# An antibody Fv against an integrase SAM-like N-terminal domain

The starting design is an antibody Fv that lays a row of aromatic side chains across a largely helical face of its target, an integrase SAM-like N-terminal domain-containing protein from Acidobacteriota.

Target: MPGQKLVEYLMPFLLHLAASGLTKKTIQKRVDNVWVLRAEIIRKFQETPRLRKKSVTEIINALLENDGPLLYHSDSEEQQRSFESTCRKLRRHLTDSSARPESTH

Starting Fv: VH: EVQLQQSGPELEKPGASVKISCMASGYNFTGYNINWVKQSNGKSLEWIGNIVLFFGFIRYNQKFKDKATLTVDKSSSTAYMQLKSLTSEDSAVYYCAREHFFFDFGDDFDYWGQGTSVTVSS VL: DIVMTQSPATLSVTPGDRVSLSCRASQSIYFFLHWYQQKSHESPRLLIKYASDSVIPSRFSGSGSGSDFTLSINSVEPEDVGVYYCQNPDPSLITFGSGTKLEIK

Backbone model:
Amino acid sequence: MPGQKLVEYLMPFLLHLAASGLTKKTIQKRVDNVWVLRAEIIRKFQETPRLRKKSVTEIINALLENDGPLLYHSDSEEQQRSFESTCRKLRRHLTDSSARPESTH
Amino acid sequence: EVQLQQSGPELEKPGASVKISCMASGYNFTGYNINWVKQSNGKSLEWIGNIVLFFGFIRYNQKFKDKATLTVDKSSSTAYMQLKSLTSEDSAVYYCAREHFFFDFGDDFDYWGQGTSVTVSS
Amino acid sequence: DIVMTQSPATLSVTPGDRVSLSCRASQSIYFFLHWYQQKSHESPRLLIKYASDSVIPSRFSGSGSGSDFTLSINSVEPEDVGVYYCQNPDPSLITFGSGTKLEIK
């Protein structure tokens, strides 16, 4: 299952949240929304097996294009907005890749 | 050698409070979540809440938000659950359980404490 | 809220039988389902994670995805007596099934 690769890809954003200075309540909401995003990505892999040949980055970028997917199980407009806010922040974090450490030697 | 050692049985009167401890050993305490689970009538399992140590926040099942208070002492690797305003419906066995979080690619409860019996007399 | 429904409530079997325990979610939970075993006077123990990933000995296997899941025991032994629980690990509300009690006749 692609879950392990996905968690490794999302870990830098989780570490960013931990260092962010945000309130504990805000961090909780974003962490929970990342779990939801992980679930939606894995569902997409199950529905479309040929996506397993694509990189994790390509799949995440496609799902984040419209501020994340519509949540299948949500009746709450507030939950959807909160999820979309997290997806926007994740997308910004991923596109701000020039700040990522790399081996330069 | 991961262990979660819970405090002993409690017998209390209605209206009292009790604080149950869960001492963790054999692993990096701050890298995992600690969950609390109520087992009623020897069978029914209900999730009470968890402490997300890496981020330092606490989640509650809304059903238990006004009943339980979760705290932690990182220096002793011990999690606590306080139950207040006890009634006979709080009589149960309470478990703590270690939860994988994103770090180990999981969200399963892989180790459980031995349970703490709370009996509220009428 | 997602409701986890297990059936049967009690299953009486003869040693050596192949048995199946059912868990149904009220909504799709993809493969985010764990199985636990609780023997008399013991704590629950993780058997299977993510519907099919076995954690302990091979007599136990799990299958299913979406909303319909099965725990199979290919040859029941007396030591398998206990209660089996399914769990949905959604961090907004972690839920357990009502349990299936396995007995030897």

Nothing here is measured: the structures are predictions, and every binding outcome is inferred from them. Numbering is sequential along each chain.

Heavy-chain CDR-H2 covers target Leu14, Ala18, Ile27 and Val31, with heavy-chain Arg59 forming a salt bridge to target Asp32. CDR-H3 runs from target Val7 to Trp35 and Arg38, and the light chain continues from Trp35 to Gln46. Each mutant is built on the best design so far, the incumbent, and compared with it.

## The aromatic contacts of both chains

The first mutant combines heavy-chain Phe102Trp with light-chain Pro91Asn. The phenylalanine sits against target Leu14, Val34, Trp35 and Arg38, the proline against Asp32 and Trp35. Per the model, the pair probably lowers affinity. The tryptophan shifts toward target Val7, Met11 and Leu14, the asparagine only grazes Trp35, and heavy-chain Asp107 and light-chain Phe32 lose their hold on Trp35. Loosening that cluster may explain the drop.

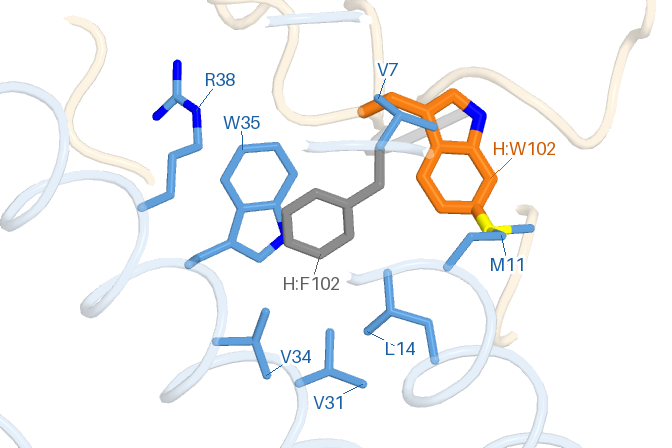
Heavy-chain Phe102Trp near target Leu14, Trp35 and Arg38, with the old side chain gray, the new one orange and target residues blue. Here and below, any dashes link polar atoms that lie close in one sampled model; the text counts only contacts that most of the models share.

Heavy-chain Phe54Val and Phe57Leu replace one ring on target Ala18 and another on Ile27, Gln28 and Val31. Predicted binding deteriorates versus the incumbent. The model cannot place this mutant reliably; perhaps the smaller side chains cover too little of the helices.

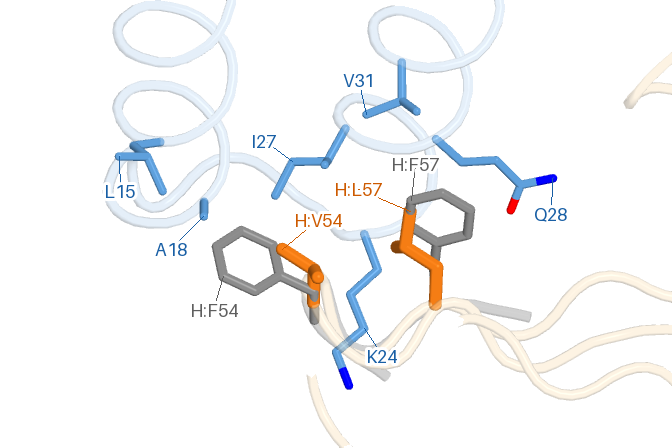
Heavy-chain Phe54Val and Phe57Leu with target Ala18, Ile27, Gln28 and Val31.

Heavy-chain Phe57Tyr and light-chain Phe31Tyr each add a hydroxyl, the first over target Ile27, Gln28 and Val31, the second beside Ile42 and Gln46. Per the model, binding moves neither up nor down to any real extent. Heavy-chain Tyr57 trades target Val31 for Lys24, and light-chain Tyr31 keeps both partners. Both sites seem to have room for the hydroxyl.

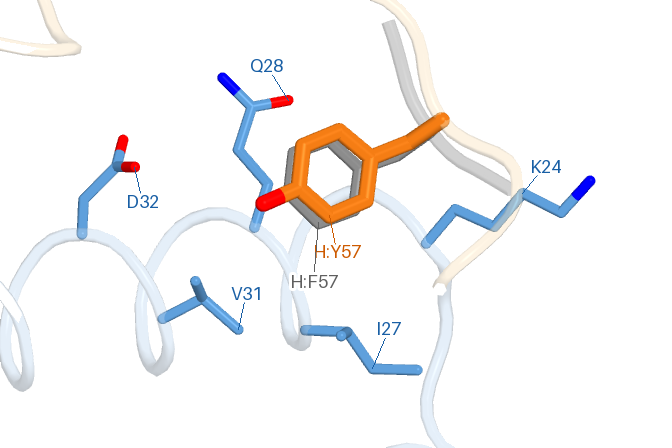
Heavy-chain Phe57Tyr with target Lys24, Ile27, Gln28 and Val31.

Heavy-chain Phe55Trp alters a ring nestled among target Leu14, Leu17, Ala18, Ile27 and Val31, while heavy-chain Phe102Gln removes the ring beside Trp35. If we introduce both, we can expect much looser binding. No reliable pose emerges. The indole may crowd its niche, and glutamine is probably a poor substitute on a greasy surface.

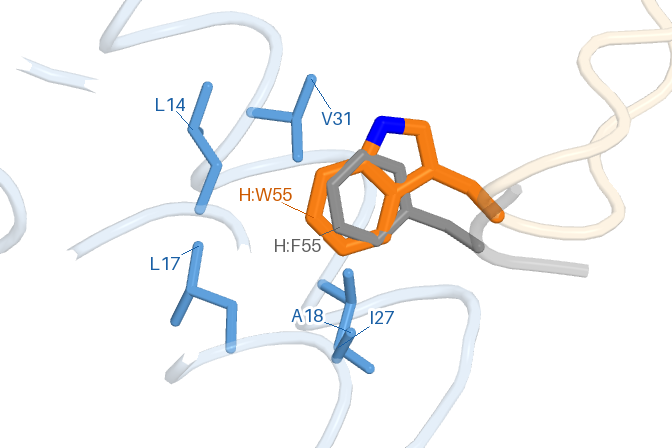
Heavy-chain Phe55Trp with target Leu14, Leu17, Ala18, Ile27 and Val31.

Light-chain Phe32Lys and Asp90Glu both change neighbors of target Trp35; the phenylalanine also touches Ala39 and Ile42. The computed call is strongly unfavorable. The docking is too uncertain to give contacts, but lysine would bring a charge onto nonpolar surface near target Arg38, a plausible penalty.

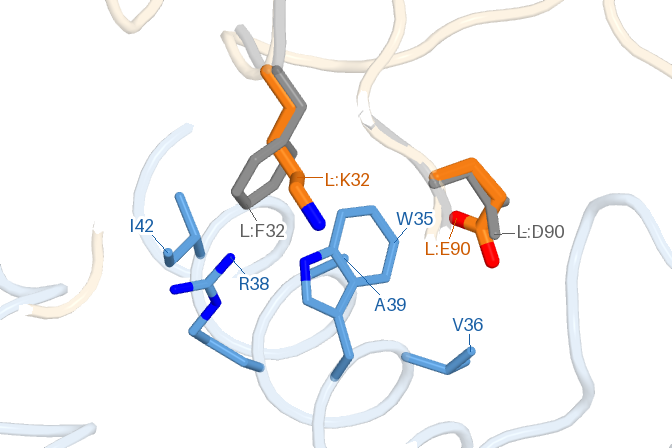
Light-chain Phe32Lys and Asp90Glu laid onto the earlier pose, near target Trp35, Ala39 and Ile42.

Heavy-chain Phe57Ser takes the ring off target Ile27, Gln28 and Val31. With it comes light-chain Tyr30Asp, replacing a residue that rests on target Ala39 and Arg43 and hydrogen-bonds to Glu40. Per the model, this probably lowers affinity sharply. There is no trustworthy pose, and losing rings at both ends of the interface is a likely cause.

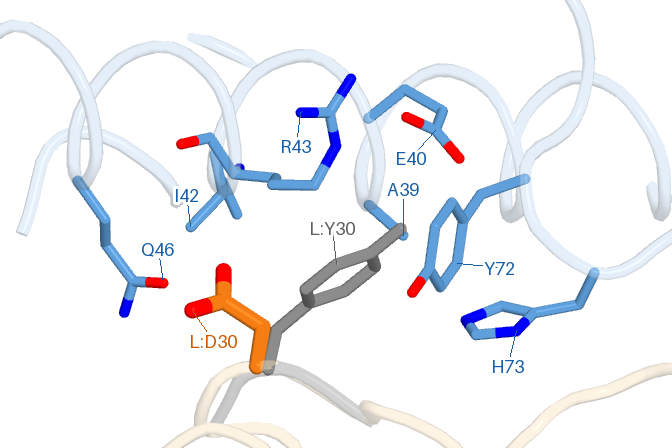
Light-chain Tyr30Asp laid onto the earlier pose, near target Ala39, Glu40 and Arg43.

## The CDR-H3 and CDR-L3 loops and their flanks

Heavy-chain Phe103Leu changes a contact with target Met11, and light-chain Ser92Arg lengthens a residue with no steady partner. Predicted binding improves over the incumbent, so both edits are carried forward. The leucine touches target Met11 and Leu14, and the arginine lies against Asp32, while heavy-chain Phe101 lets go of target Val31 and light-chain Pro91 of Asp32. A better nonpolar fit and charge complementarity could each contribute, although no new salt bridge appears.

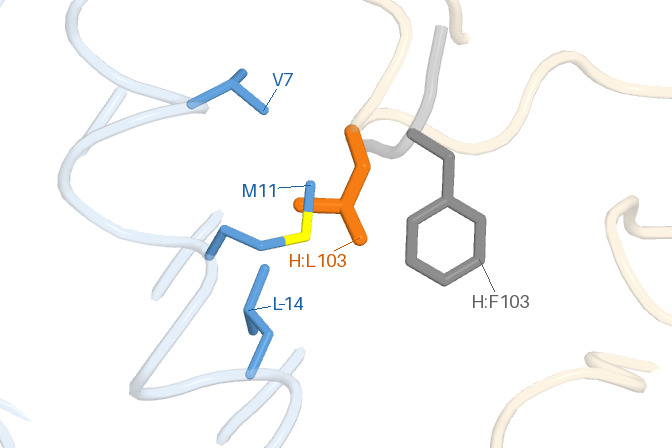
Heavy-chain Phe103Leu with target Val7, Met11 and Leu14.

Heavy-chain Phe55His edits the ring on target Leu14, Ala18, Ile27 and Val31, and light-chain Tyr50Phe edits one that just brushes Arg38. Per the model, binding moves steeply downward. The complex has no dependable pose. Histidine may be too polar for that niche, though the lost tyrosine hydroxyl could also matter.

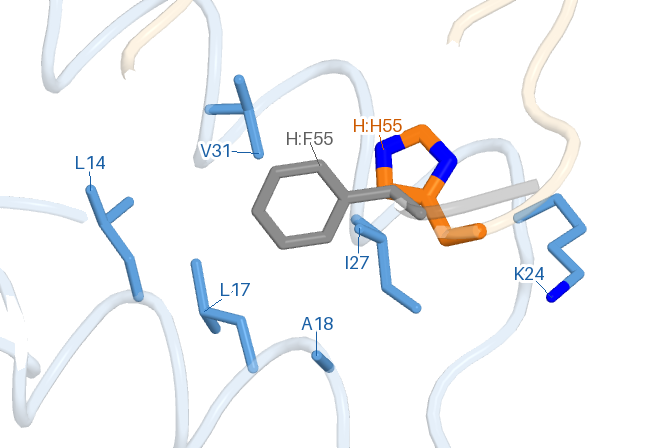
Heavy-chain Phe55His laid onto the earlier pose, among target Leu14, Ala18, Ile27 and Val31.

Heavy-chain Phe57 now spans target Lys24, Ile27, Gln28 and Val31, and light-chain Tyr30 engages Glu40 and Arg43. If we introduce Phe57Ile and Tyr30His there, the prediction is far looser binding. The isoleucine retains only target Ile27 and Gln28, and the histidine touches Arg43 and Tyr72 without bonding to Glu40. Heavy-chain Leu103 also leaves target Leu14. Both replacements seem too short to reproduce the original contacts.

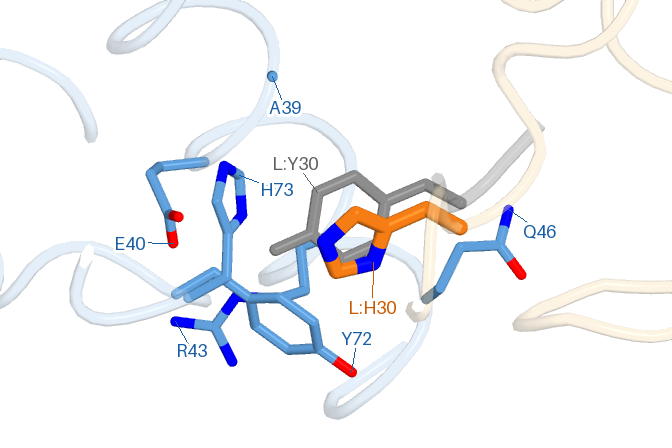
Light-chain Tyr30His with target Glu40, Arg43 and Tyr72.

Heavy-chain Asp107Glu extends an acid that hydrogen-bonds to target Trp35 and pairs with Arg38, while light-chain Arg92Phe removes the charge beside target Asp32. The modelled verdict is highly unfavorable. The glutamate keeps the salt bridge but loses the hydrogen bond, the phenylalanine still touches Asp32, and light-chain Asp90 slips off Trp35. Acid length, the missing positive charge or both may be responsible.

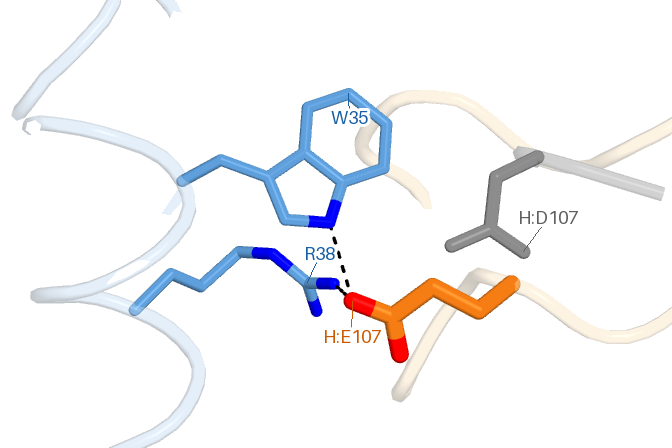
Heavy-chain Asp107Glu with target Trp35 and Arg38.

Heavy-chain Phe57Trp enlarges the ring over target Lys24, Ile27, Gln28 and Val31, and heavy-chain Phe105Leu trims the one on Gly3, Gln4 and Val7. Per the model, affinity probably falls a long way. The tryptophan keeps all its partners, the leucine moves to target Gly3, Leu6 and Arg38, and heavy-chain Phe55 loses target Leu14. With other contacts gained nearby, these shifts do not readily explain so large a drop.

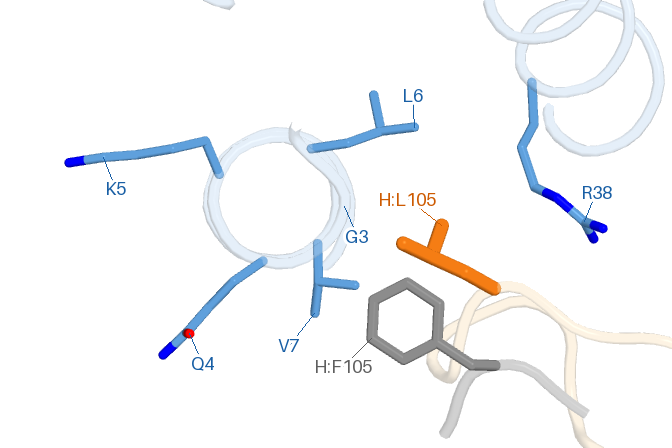
Heavy-chain Phe105Leu with target Gly3, Leu6, Val7 and Arg38.

## The CDR-L1 and CDR-H2 edges

Heavy-chain Ile58Thr changes a residue that skims target Gln28, and light-chain Phe31Ile replaces a ring now resting on Gln46. Predicted binding improves over the incumbent, and this mutant takes its place with both edits. The threonine still skims Gln28, the isoleucine lightly touches Ile42 and Gln46, and heavy-chain Phe105 picks up target Met1. Such small contact changes leave the gain unexplained.

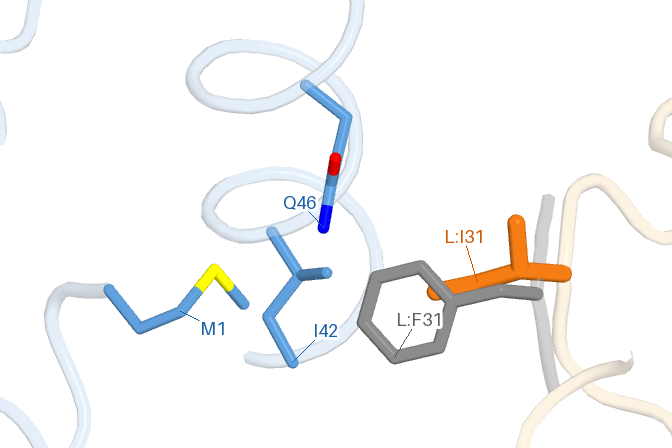
Light-chain Phe31Ile with target Met1, Ile42 and Gln46.

In this incumbent, light-chain Tyr30 lies across target Ile42, Arg43 and Gln46. Light-chain Tyr30Asp is now paired with light-chain Ser52Thr, at a position with no steady contact. Per the model, binding moves downward. The aspartate keeps only Arg43, the threonine finds no partner, and CDR-H3 contacts rearrange. An acid near arginine apparently does not make up for the ring's coverage.

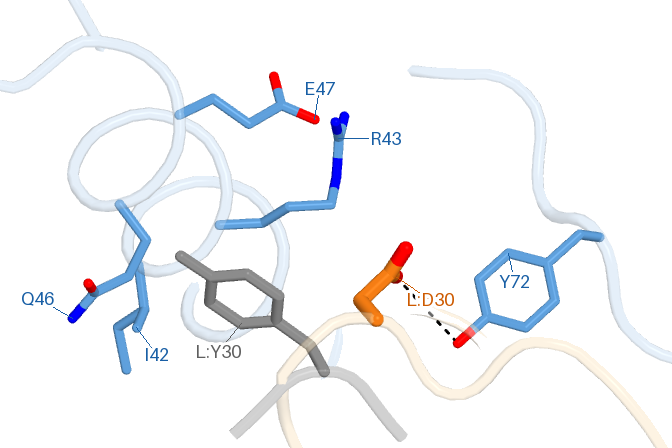
Light-chain Tyr30Asp with target Ile42, Arg43 and Gln46.

The next mutant makes the same light-chain Tyr30Asp edit alongside heavy-chain Phe57Leu, at the contact with target Ile27, Gln28 and Val31. With these in place, we can expect much looser binding. The aspartate touches target Arg43 and Tyr72, while the leucine meets Lys24 and Gln28 but misses both nonpolar partners. The larger drop than in the previous mutant suggests that the leucine adds a cost of its own.

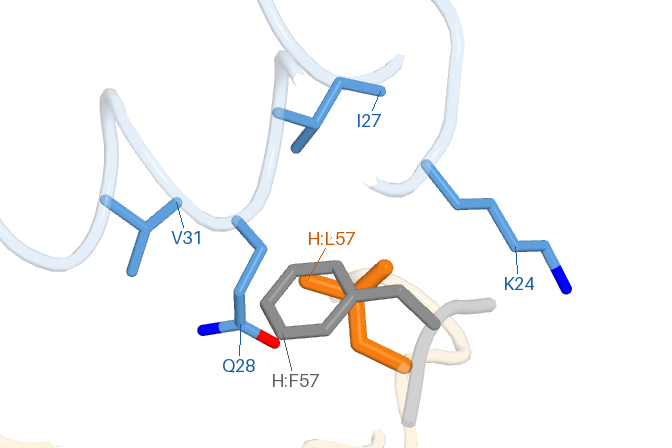
Heavy-chain Phe57Leu with target Lys24, Ile27, Gln28 and Val31.

## Loop residues behind and beside the contacts

Heavy-chain His100Asp and Gly106Asp put acids at two CDR-H3 positions without steady target contacts. The computed call is unfavorable. Neither aspartate gains a partner, yet heavy-chain Phe101 loses target Met11 and Leu14, and heavy-chain Phe102 loses Val34. Added charge or lost glycine flexibility may reshape the loop.

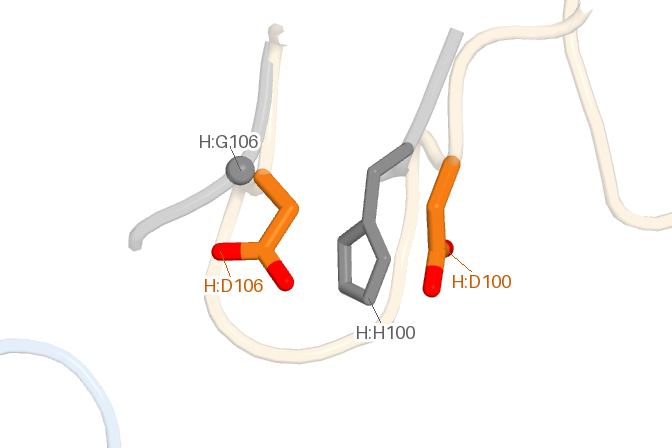
Heavy-chain His100Asp and Gly106Asp, with no target residue close enough to draw.

Heavy-chain Phe55Ile edits the ring among target Leu14, Leu17, Ala18, Ile27 and Val31, and heavy-chain Gly56Lys replaces a glycine whose backbone hydrogen-bonds to Lys24. Per the model, this probably lowers affinity greatly. The isoleucine reaches only Leu14 and Ala18, the lysine has no steady contact, and heavy-chain Phe57 loses target Val31. An underfilled niche and a disturbed turn are both plausible causes.

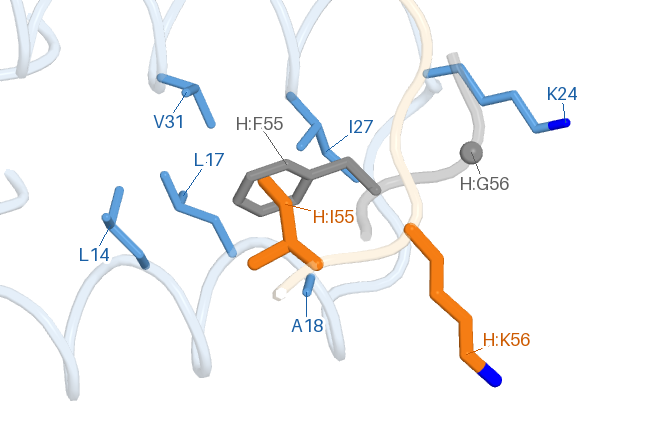
Heavy-chain Phe55Ile and Gly56Lys with target Leu14, Ala18, Lys24, Ile27 and Val31.

Light-chain Ser28Tyr changes a residue that touches target His73 and forms a backbone hydrogen bond with it, while light-chain Arg92Asn shortens the side chain on target Asp32. Predicted binding deteriorates badly versus the incumbent. The tyrosine meets Tyr72 and His73 but loses the hydrogen bond, the asparagine hardly reaches Asp32, and light-chain Asp90 leaves target Trp35. That last loss also accompanies light-chain Arg92Phe, hinting that the arginine helps position CDR-L3.

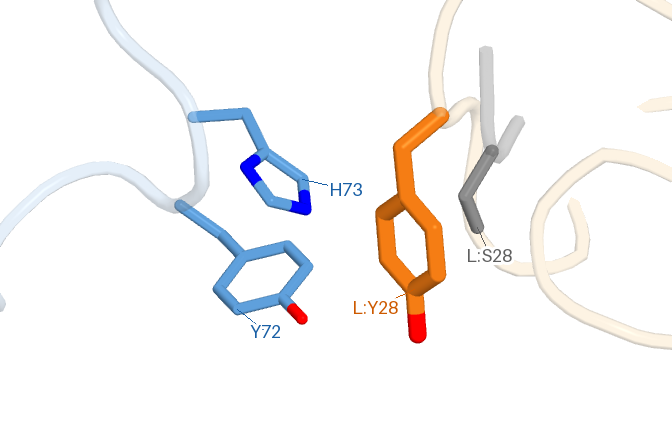
Light-chain Ser28Tyr with target Tyr72 and His73.

## The whole interface

The best design carries heavy-chain Ile58Thr and Phe103Leu with light-chain Phe31Ile and Ser92Arg. It is predicted to bind far better than the start, with moderate confidence in the modelled interface.

Final Fv: VH: EVQLQQSGPELEKPGASVKISCMASGYNFTGYNINWVKQSNGKSLEWIGNIVLFFGFTRYNQKFKDKATLTVDKSSSTAYMQLKSLTSEDSAVYYCAREHFFLDFGDDFDYWGQGTSVTVSS VL: DIVMTQSPATLSVTPGDRVSLSCRASQSIYIFLHWYQQKSHESPRLLIKYASDSVIPSRFSGSGSGSDFTLSINSVEPEDVGVYYCQNPDPRLITFGSGTKLEIK

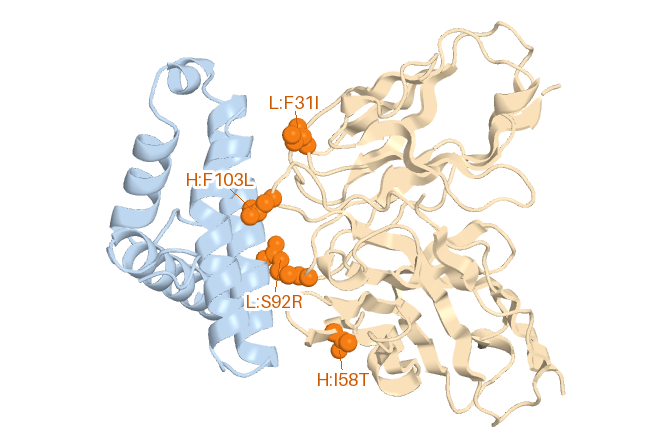
The final complex, with the target pale blue, the binder pale orange and side chains that differ from the start as orange spheres.

Since the edits come in pairs, individual preferences remain inferences. On the target's nonpolar patch around Leu14, Ala18, Ile27 and Val31, the predictions favor phenylalanine at heavy-chain 55 and a six-membered ring at heavy-chain 57, with glycine between them. In CDR-H3 they favor heavy-chain Phe102 against target Val34, Trp35 and Arg38, Leu103 against target Val7, Leu10, Met11 and Leu14, and the short Asp107 linking target Trp35 and Arg38.

On the other side, they favor light-chain Phe32 over target Trp35, Ala39 and Ile42, light-chain Tyr30 across target Ile42, Arg43 and Gln46, and light-chain Arg92 near target Asp32. Light-chain 31 needs no ring.

The predictions argue against shrinking the rings at heavy-chain 55 and 57 or light-chain 30, swapping the heavy-chain contact phenylalanines for tryptophan, putting polar or charged groups on the nonpolar patches, and adding acids to CDR-H3 positions that have no target partner.